# Editing a minibinder against arsenite methyltransferase

Target sequence: MAGFFNPEDIIKELELREDMSAAEFGSGAGIFAILLAKKLRLGKVYGLDIQEEKLSSLKNRAALEKVLNIETILCDLEAVKGSALPNNSIDVILICNVLFQAENKSAIIIEAKRVVKPGGQVLIIDWKDGASFGPKEGKISPEQVKKIAMEAGLTLKKEIDAGSYHYGLLFTE

Starting binder sequence: MEERLTLSEVREMAERDGLDYEEFMDFYKDQGFEIPDVGPDELLTPEQRQAILDFYEFYKRQMNQ

Here is the predicted structure of the unmutated complex.
């Protein structure tokens, strides 16, 4: 088993159609956003981050790779309706390495539930407990994530292999 | 991967691979790793070395697509 997950293998765990919309909560430099945008050729991908510099980097990379269907949103996902996306508007939401940094982790999961369409997918990837390296604080166990997500109304579809350091949880609405 | 490594050598690795060292280290930090608090020619601990090398290969693979 490789130490870090391969984003392309992660994307294969999703049920994707070319005309779907997707959002990456905490997009960073947009590794998943770019990959999703290439798969969702007739749809749109939203990259959401609180840091303007990360979104500028994503825009630059998208331009270099001639990816035209990415939109960026500068936002605070811990705020109420923090994504600024409409209710039930997104087919696929990906939250990767965000929850460990967040103070109000449940707010982010609740926002994903608000935004995801009925029958849509929410994929959460974050750090396993007890790793000898990686974040020393802020980790949230997969059991706690499952509890929050299911209380918000999401259903666990499967657990995915996200390498040695991370867990992956795929939910449906 | 069990060998010695310094931050200066990570920078040299990035330059040889056509990658931006500061961008890699920022990406590394964003994943929740602590940036080593050492001088550029100071040896990294085995744990620091392993995390940096593993993550560097992941980063390099993504940037070369």
């Amino acid at each position: 088993m490789a130490g870090f997950f391969n984003p392309e293998d992660i994307i294969k765990e999703l049920e994707l159609r070319e005309d779907m919309s997707a959002a990456e909560f905490g997009s960073g430099a947009g590794i998943f956003a770019i990959l999703l945008a290439k798969k969702l050729r007739l749809g749109k991908v939203y990259g959401l981050d609180i840091q303007e510099e990360k979104l500028s980097s994503l825009k630059n990379r998208a331009a270099l790779e001639k990816v035209l269907n990415i939109e960026t949103i500068l936002c605070d996902l811990e705020a109420v309706k923090g994504s600024a996306l409409p209710n039930n508007s997104i087919d696929v939401i990906l939250i990767c390495n965000v929850l460990f940094q967040a103070e109000n982790k449940s707010a982010i999961i609740i926002e994903a539930k608000r935004v995801v369409k009925p029958g849509g997918q929410v994929l959460i990837i974050d750090w396993k407990d007890g790793a000898s390296f990686g974040p020393k604080e802020g980790k949230i166990s997969p059991e706690q994530v499952k509890k929050i997500a299911m209380e918000a109304g999401l259903t666990l579809k499967k657990e995915i292999d996200a390498g040695s350091y991370h867990y992956g949880l795929l939910f449906t609405e | 991967m069990e060998e010695r490594l310094t931050l200066s050598e990570v920078r040299e690795m990035a330059e040889r691979d056509g990658l931006d060292y500061e961008e890699f280290m920022d990406f590394y930090k964003d994943q929740g790793f602590e940036i080593p608090d050492v001088g550029p020619d100071e040896l990294l601990t085995p744990e620091q070395r392993q995390a940096i090398l593993d993550f560097y290969e992941f980063y390099k693979r993504q940037m070369n697509q």

Every complex described here is a computer model, and every binding outcome is predicted rather than measured.

## Round 1

With the starting binder as the parent sequence, what comes of changing loop residue Glu34 to Met and helix 3 residue Phe58 to Ile?

Predicted affinity falls. The edits remove a charge and an aromatic ring, but neither binder is placed reliably on the target, so contacts cannot explain the drop.

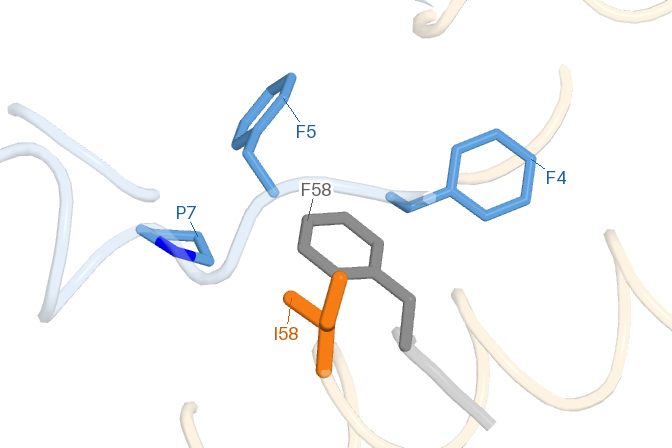
Phe58 to Ile, with the old side chain in gray, the new in orange, and target Phe4, Phe5 and Pro7 in blue. Throughout, dashed lines are the polar contacts of just the one model drawn; the text goes by what most predictions agree on, which may be fewer bonds.

## Round 2

What about Asp30 to Asn and Gln31 to Leu in helix 2, with Gln62 to Arg in helix 3?

This design ranks lower. Helix 2 becomes less polar and the binder less negative, though where it docks remains uncertain.

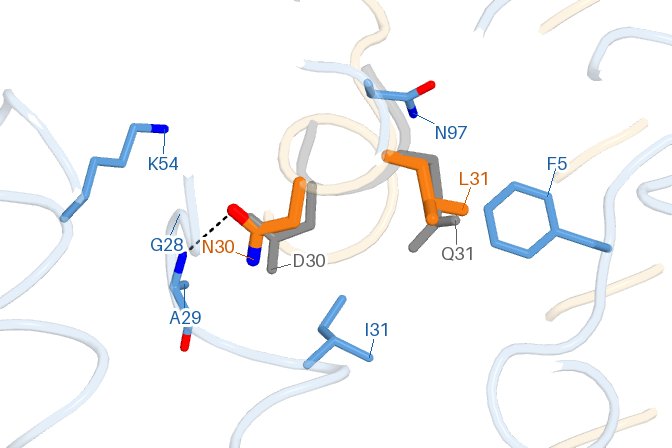
Gln31 to Leu and Asp30 to Asn near target Phe5, Ile31, Lys54 and Asn97, with the old binder overlaid on the new pose.

## Round 3

How does Asp30 to Asn fare alongside Phe33 to Tyr in the loop and Asp54 to Gly in helix 3?

The combination ranks below the parent sequence. Glycine may destabilize the helix, but without a dependable complex that is only a guess.

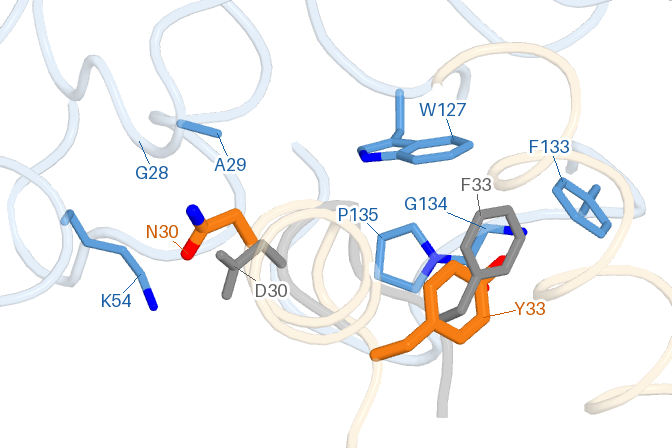
Phe33 to Tyr and Asp30 to Asn near target Lys54, Trp127 and Phe133.

## Round 4

What follows from Glu47 to Arg and Phe58 to Ile in helix 3, plus terminal Gln65 to Ala?

Predicted affinity falls, with the docking still unresolved. Both designs containing Ile58 have lost ground, which hints that the ring matters, although that edit never comes alone.

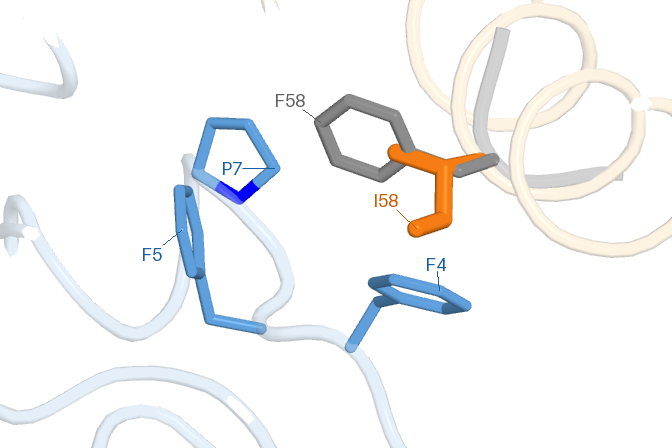
Phe58 to Ile beside target Phe4, Phe5 and Pro7.

## Round 5

Does pairing Asp30 to Pro with Glu47 to Ala move the prediction?

It does, and the design ranks lower. Proline lacks the backbone hydrogen-bond donor that helices use, a possible cause that this uncertain model cannot confirm.

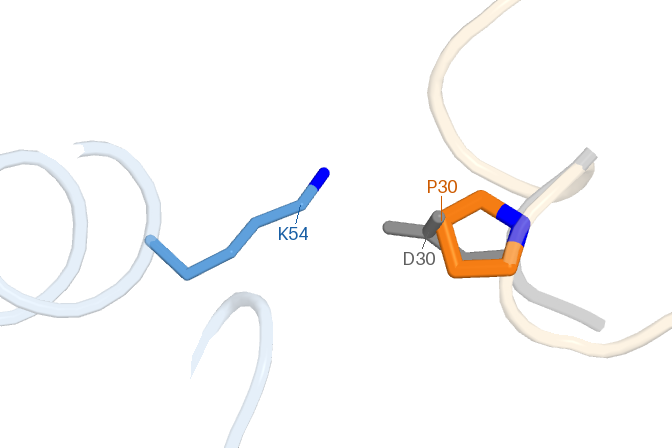
Asp30 to Pro beside target Lys54.

## Round 6

What happens with Asp26 to Ala in helix 2 and Glu47 to Leu in helix 3?

The ranking hardly moves. Trading these acids for nonpolar side chains yields no well-defined binding arrangement.

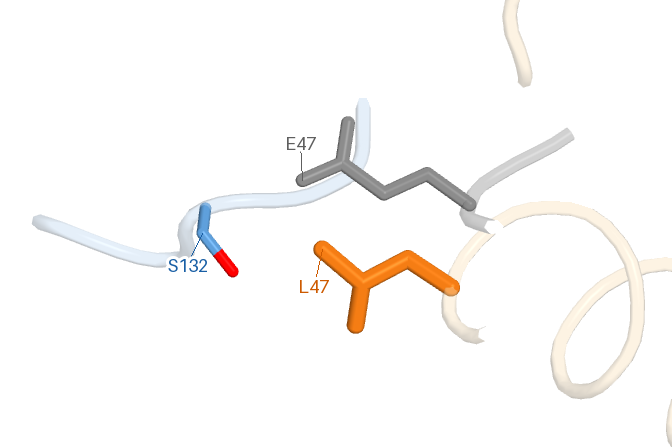
Glu47 to Leu beside target Ser132.

## Round 7

And Glu12 to Ala in helix 1, with Met63 to Glu in the tail?

Predicted affinity holds about steady. A negative charge effectively moves along the chain, and the binder's placement stays in doubt.

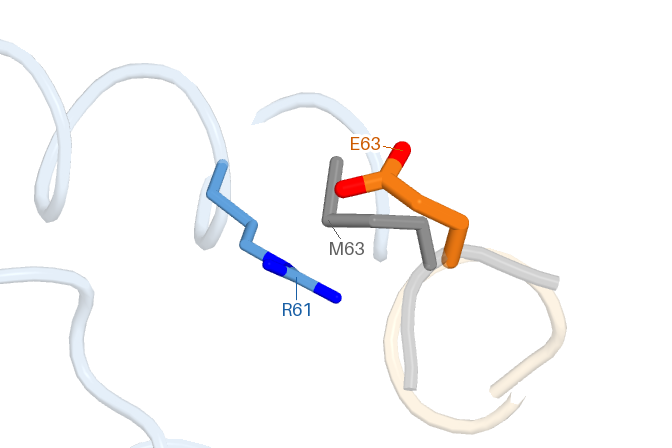
Met63 to Glu beside target Arg61.

## Round 8

Where do Phe27 to Gln in helix 2, Glu34 to Lys and Ile52 to Val in helix 3 leave the design?

It ranks about level, so the parent sequence stays, but contacts can now be read. Lys34 hydrogen-bonds to the backbone of target Ser132, pairs backbones with Phe133, and rests against Phe133 and Lys136. Gln27 only grazes target Ala29, and Val52 makes no lasting contact.

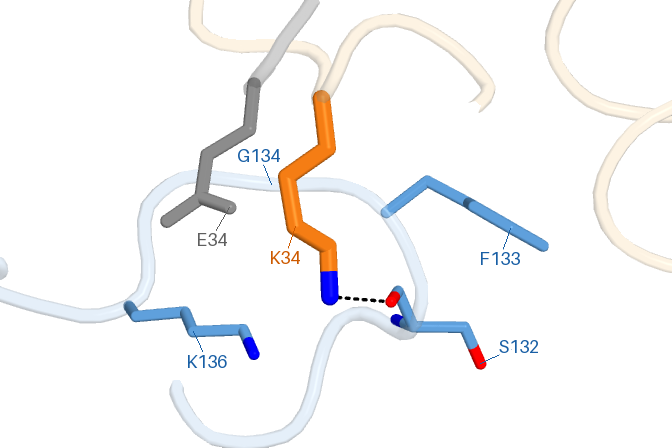
Glu34 to Lys near target Ser132, Phe133, Gly134 and Lys136.

## Round 9

What is the effect of Glu9 to Ile, Phe27 to Ile and Glu57 to Asp, one in each helix?

Predicted affinity is essentially unchanged. Ile27 makes a nonpolar contact with target Ala29, while Ile9 and Asp57 have no consistent partner on the target.

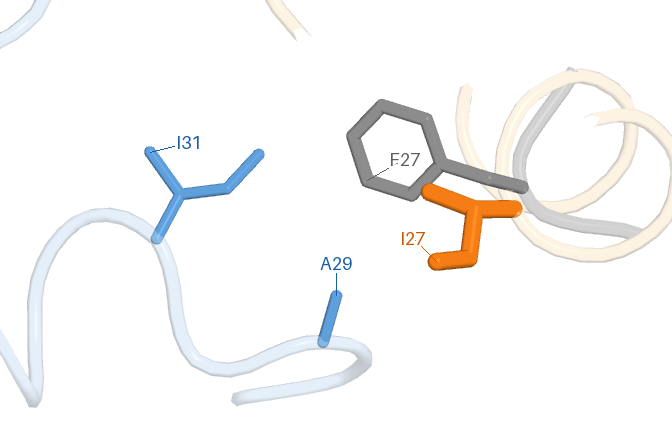
Phe27 to Ile near target Ala29 and Ile31.

## Round 10

How about Phe27 to Tyr, with Pro46 to Ala and Gln62 to Glu in helix 3?

This is another near tie, and no edit is kept. Tyr27 lies against target Ala29 and Ile31, Glu62 meets target Pro7 and Ile31, and Ala46 stays off the interface. Touching this nonpolar patch does not guarantee a gain.

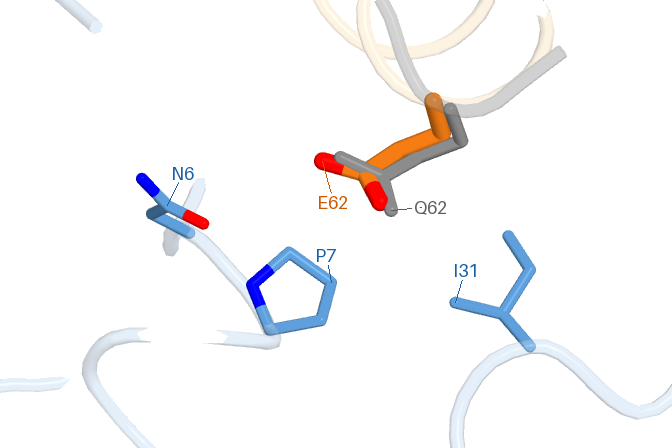
Gln62 to Glu near target Asn6, Pro7 and Ile31.

## Round 11

What do Glu34 to Gln, Gln62 to Tyr and Met63 to Phe do together?

Predicted affinity rises, and this becomes the parent sequence. Gln34 hydrogen-bonds to the target backbone at Ser132 and Gly134, pairs backbones with Phe133, and leans on Phe133 and Lys136. Tyr62 sits against target Pro7 and Glu8, hydrogen-bonds to Asn6, and makes a backbone hydrogen bond with target Arg61. Phe63 covers target Ala29 and Ile31.

An amide plausibly suits exposed backbone, and rings suit nonpolar surface, but no single edit can take the credit.

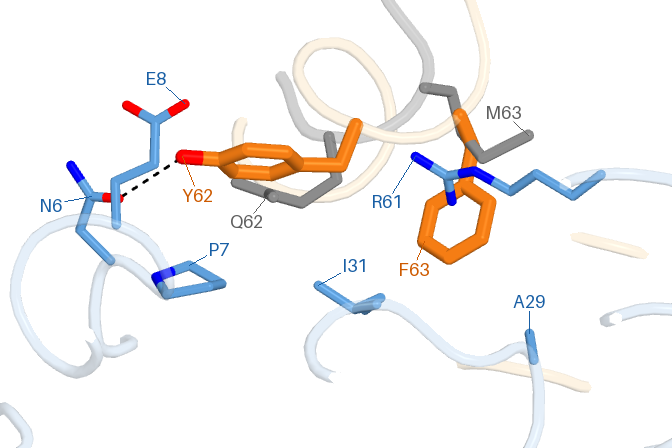
Gln62 to Tyr and Met63 to Phe near target Asn6, Pro7, Glu8, Ala29, Ile31 and Arg61.

## Round 12

How does this parent sequence respond to Leu7 to Tyr in helix 1 and Asn64 to Gln in the tail?

The variant ranks lower. Neither position holds onto the target before or after, and binder Gln34 even adds packing against target Gly134, so the contacts leave the loss unexplained.

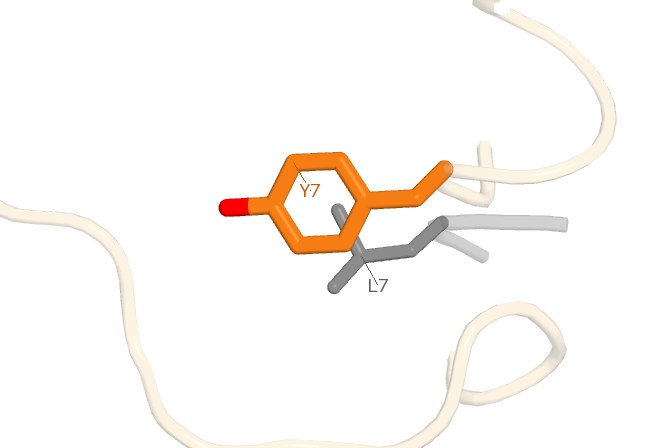
Leu7 to Tyr, with no target residue near enough to draw.

## Round 13

What if Asn64 to Gln comes with Phe27 to Glu?

This pair ranks higher and is carried forward. Phe27 lay against target Ala29 and Ile31, whereas Glu27 just brushes Ala29 and Lys54. Binder Tyr62 shifts its packing from target Glu8 to Ile31, and Gln64 remains unengaged. An acid near the target's lysine may help, though so light a contact is weak evidence.

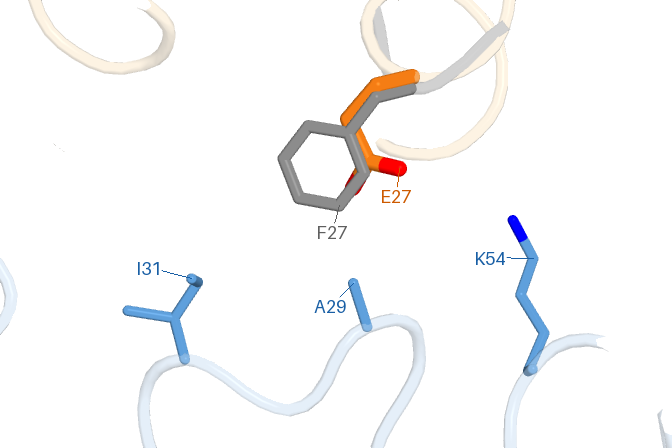
Phe27 to Glu near target Ala29, Ile31 and Lys54.

## Round 14

What results from Glu12 to Ala, Gln34 to Glu and Tyr62 to Glu?

Predicted affinity falls sharply. Glu34 gains a salt bridge to target Lys136 but loses the hydrogen bonds along Ser132 to Gly134 and the packing on Phe133. Glu62 gains one to target Arg61 but gives up Asn6 and Pro7. The binder's own Arg61 also loses its bridge to target Glu8, while position 12 remains outside the interface. The new charge pairs seem poor substitutes for what is lost.

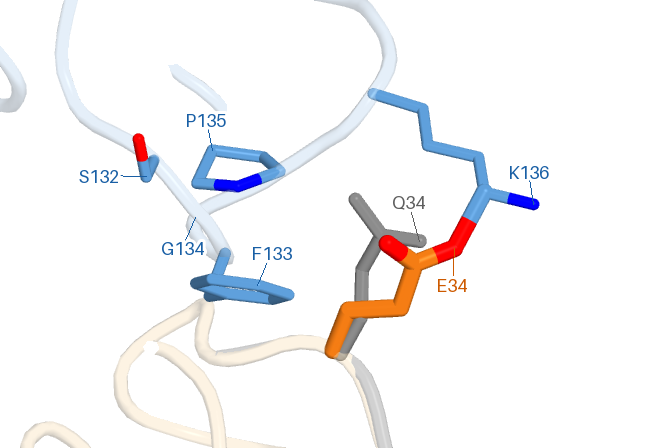
Gln34 to Glu along the target loop from Ser132 to Lys136.

## Round 15

How do Phe33 to Leu and Glu47 to Asp compare with the parent sequence?

They rank lower. Leu33 keeps target Phe4, Trp127 and Phe133 but loses Tyr165. Asp47 merely skims target Ser132 and Phe133, where Glu47 pressed against Phe133. Although binder Asp54 picks up target Phe4, the smaller side chains probably fill this aromatic region less well.

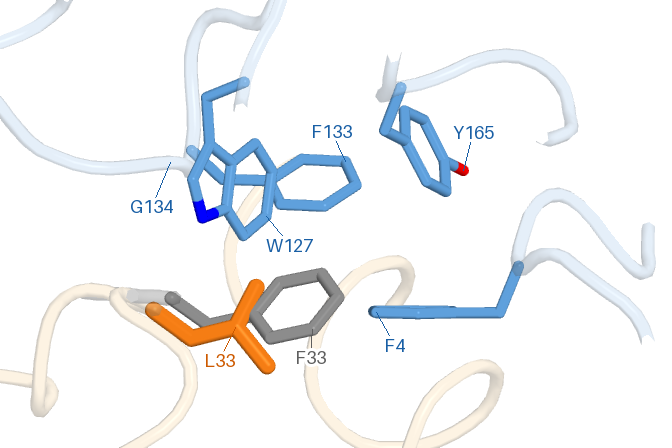
Phe33 to Leu among target Phe4, Trp127, Phe133 and Tyr165.

## Round 16

What about Asp26 to Glu in helix 2, Thr45 to Glu in the loop and Tyr59 to Phe in helix 3?

Predicted affinity rises, and all three edits join the parent sequence. None of these positions had a steady target contact, and now only Glu45 grazes target Phe133. The gain may be indirect: binder Gln31, Glu47 and Gln48 newly pack against target Phe4, Ser132 and Phe133, respectively. In exchange, binder Phe33 and Ala51 leave target Phe133, and Gln34 loses its bond to target Ser132.

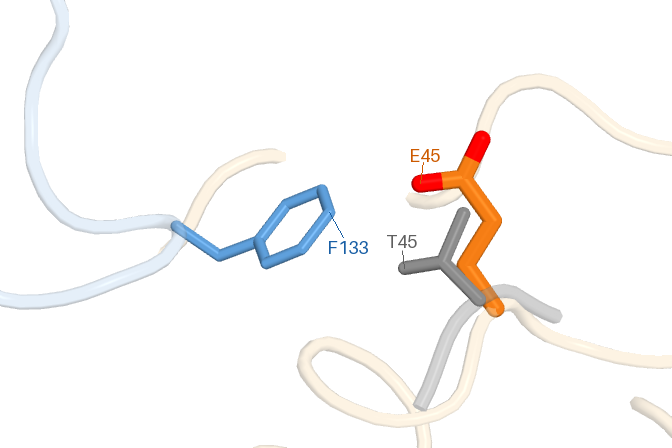
Thr45 to Glu beside target Phe133.

## Round 17

Where do Gln31 to Tyr, Asp54 to Glu and Tyr62 to Met take the design?

It ranks far lower. Tyr31 lies against target Ile31 and Asn97 but forfeits the glutamine's hydrogen bonding to Asn97 and packing on Phe4. Met62 retains only target Ile31, losing Asn6, Pro7 and Arg61. Glu54 still bonds to target Tyr165 while trading Gly3 for Phe4. Lost hydrogen bonds at positions 31 and 62 are a likely cause, though the edits are not separated.

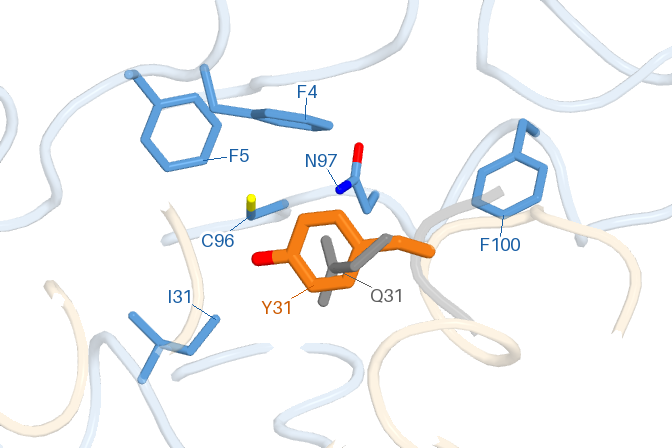
Gln31 to Tyr near target Phe4, Ile31, Asn97 and Phe100.

## Round 18

What comes of Glu27 to Asp, Gln48 to Glu in helix 3 and Phe63 to Ala?

Predicted affinity falls. Ala63 loses the ring's contacts with target Ala29, Ile31 and Arg61, and Asp27 loses its predecessor's light touch on Ala29 and Lys54. Glu48 still meets target Phe133, so shortened reach at the other two positions is a plausible explanation.

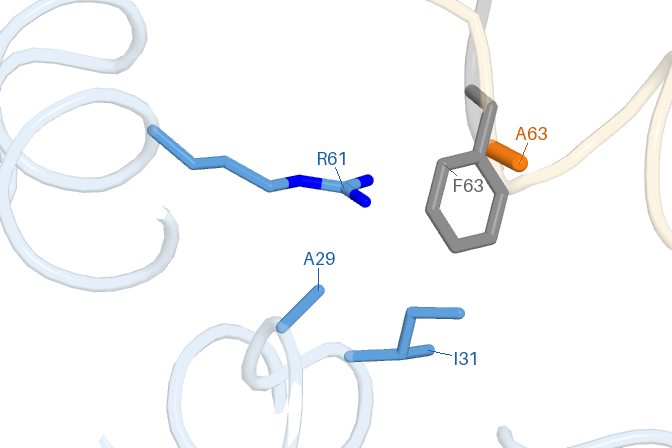
Phe63 to Ala near target Ala29, Ile31 and Arg61.

## What the target wants from a binder

The best design comes from round 16, includes the edits of rounds 11 and 13, and ranks far higher than the start.

Final sequence: MEERLTLSEVREMAERDGLDYEEFMEEYKDQGFQIPDVGPDELLEPEQRQAILDFYEFFKRYFQQ

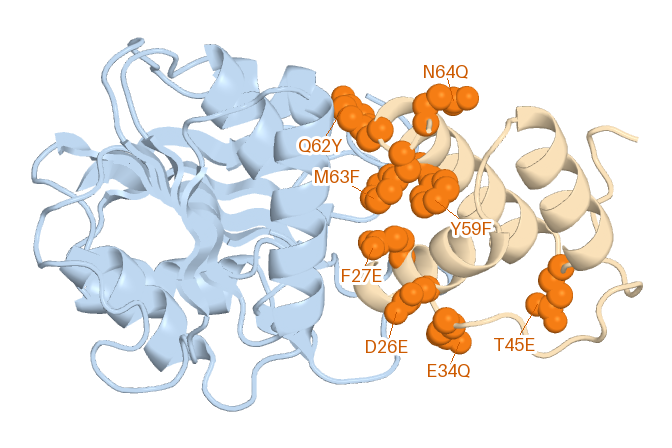
The final complex, with the target in pale blue, the binder in pale orange and side chains that differ from the start as orange spheres.

The predictions favor aromatic side chains on the target's nonpolar surfaces. Binder Phe33 meets target Phe4, Trp127 and Tyr165, and binder Phe55 and Phe58 also gather around Phe4. Binder Tyr62 and Phe63 together cover target Pro7, Ala29 and Ile31, with the tyrosine also bonding to Asn6.

They also favor glutamine at binder positions 31 and 34, hydrogen-bonding to target Asn97 and the backbone around Phe133, respectively. Around these, the model shows binder Glu47 and Asp54 bonding to target Ser132 and Tyr165, and salt bridges from binder Asp30 and Arg61 to target Lys54 and Glu8.

The predictions disfavor shrinking the rings at 33, 58 or 63, replacing Tyr62 with Glu or Met, putting Leu or Tyr at 31, or returning an acid to 34. Because every round combines edits, each of these preferences remains an inference.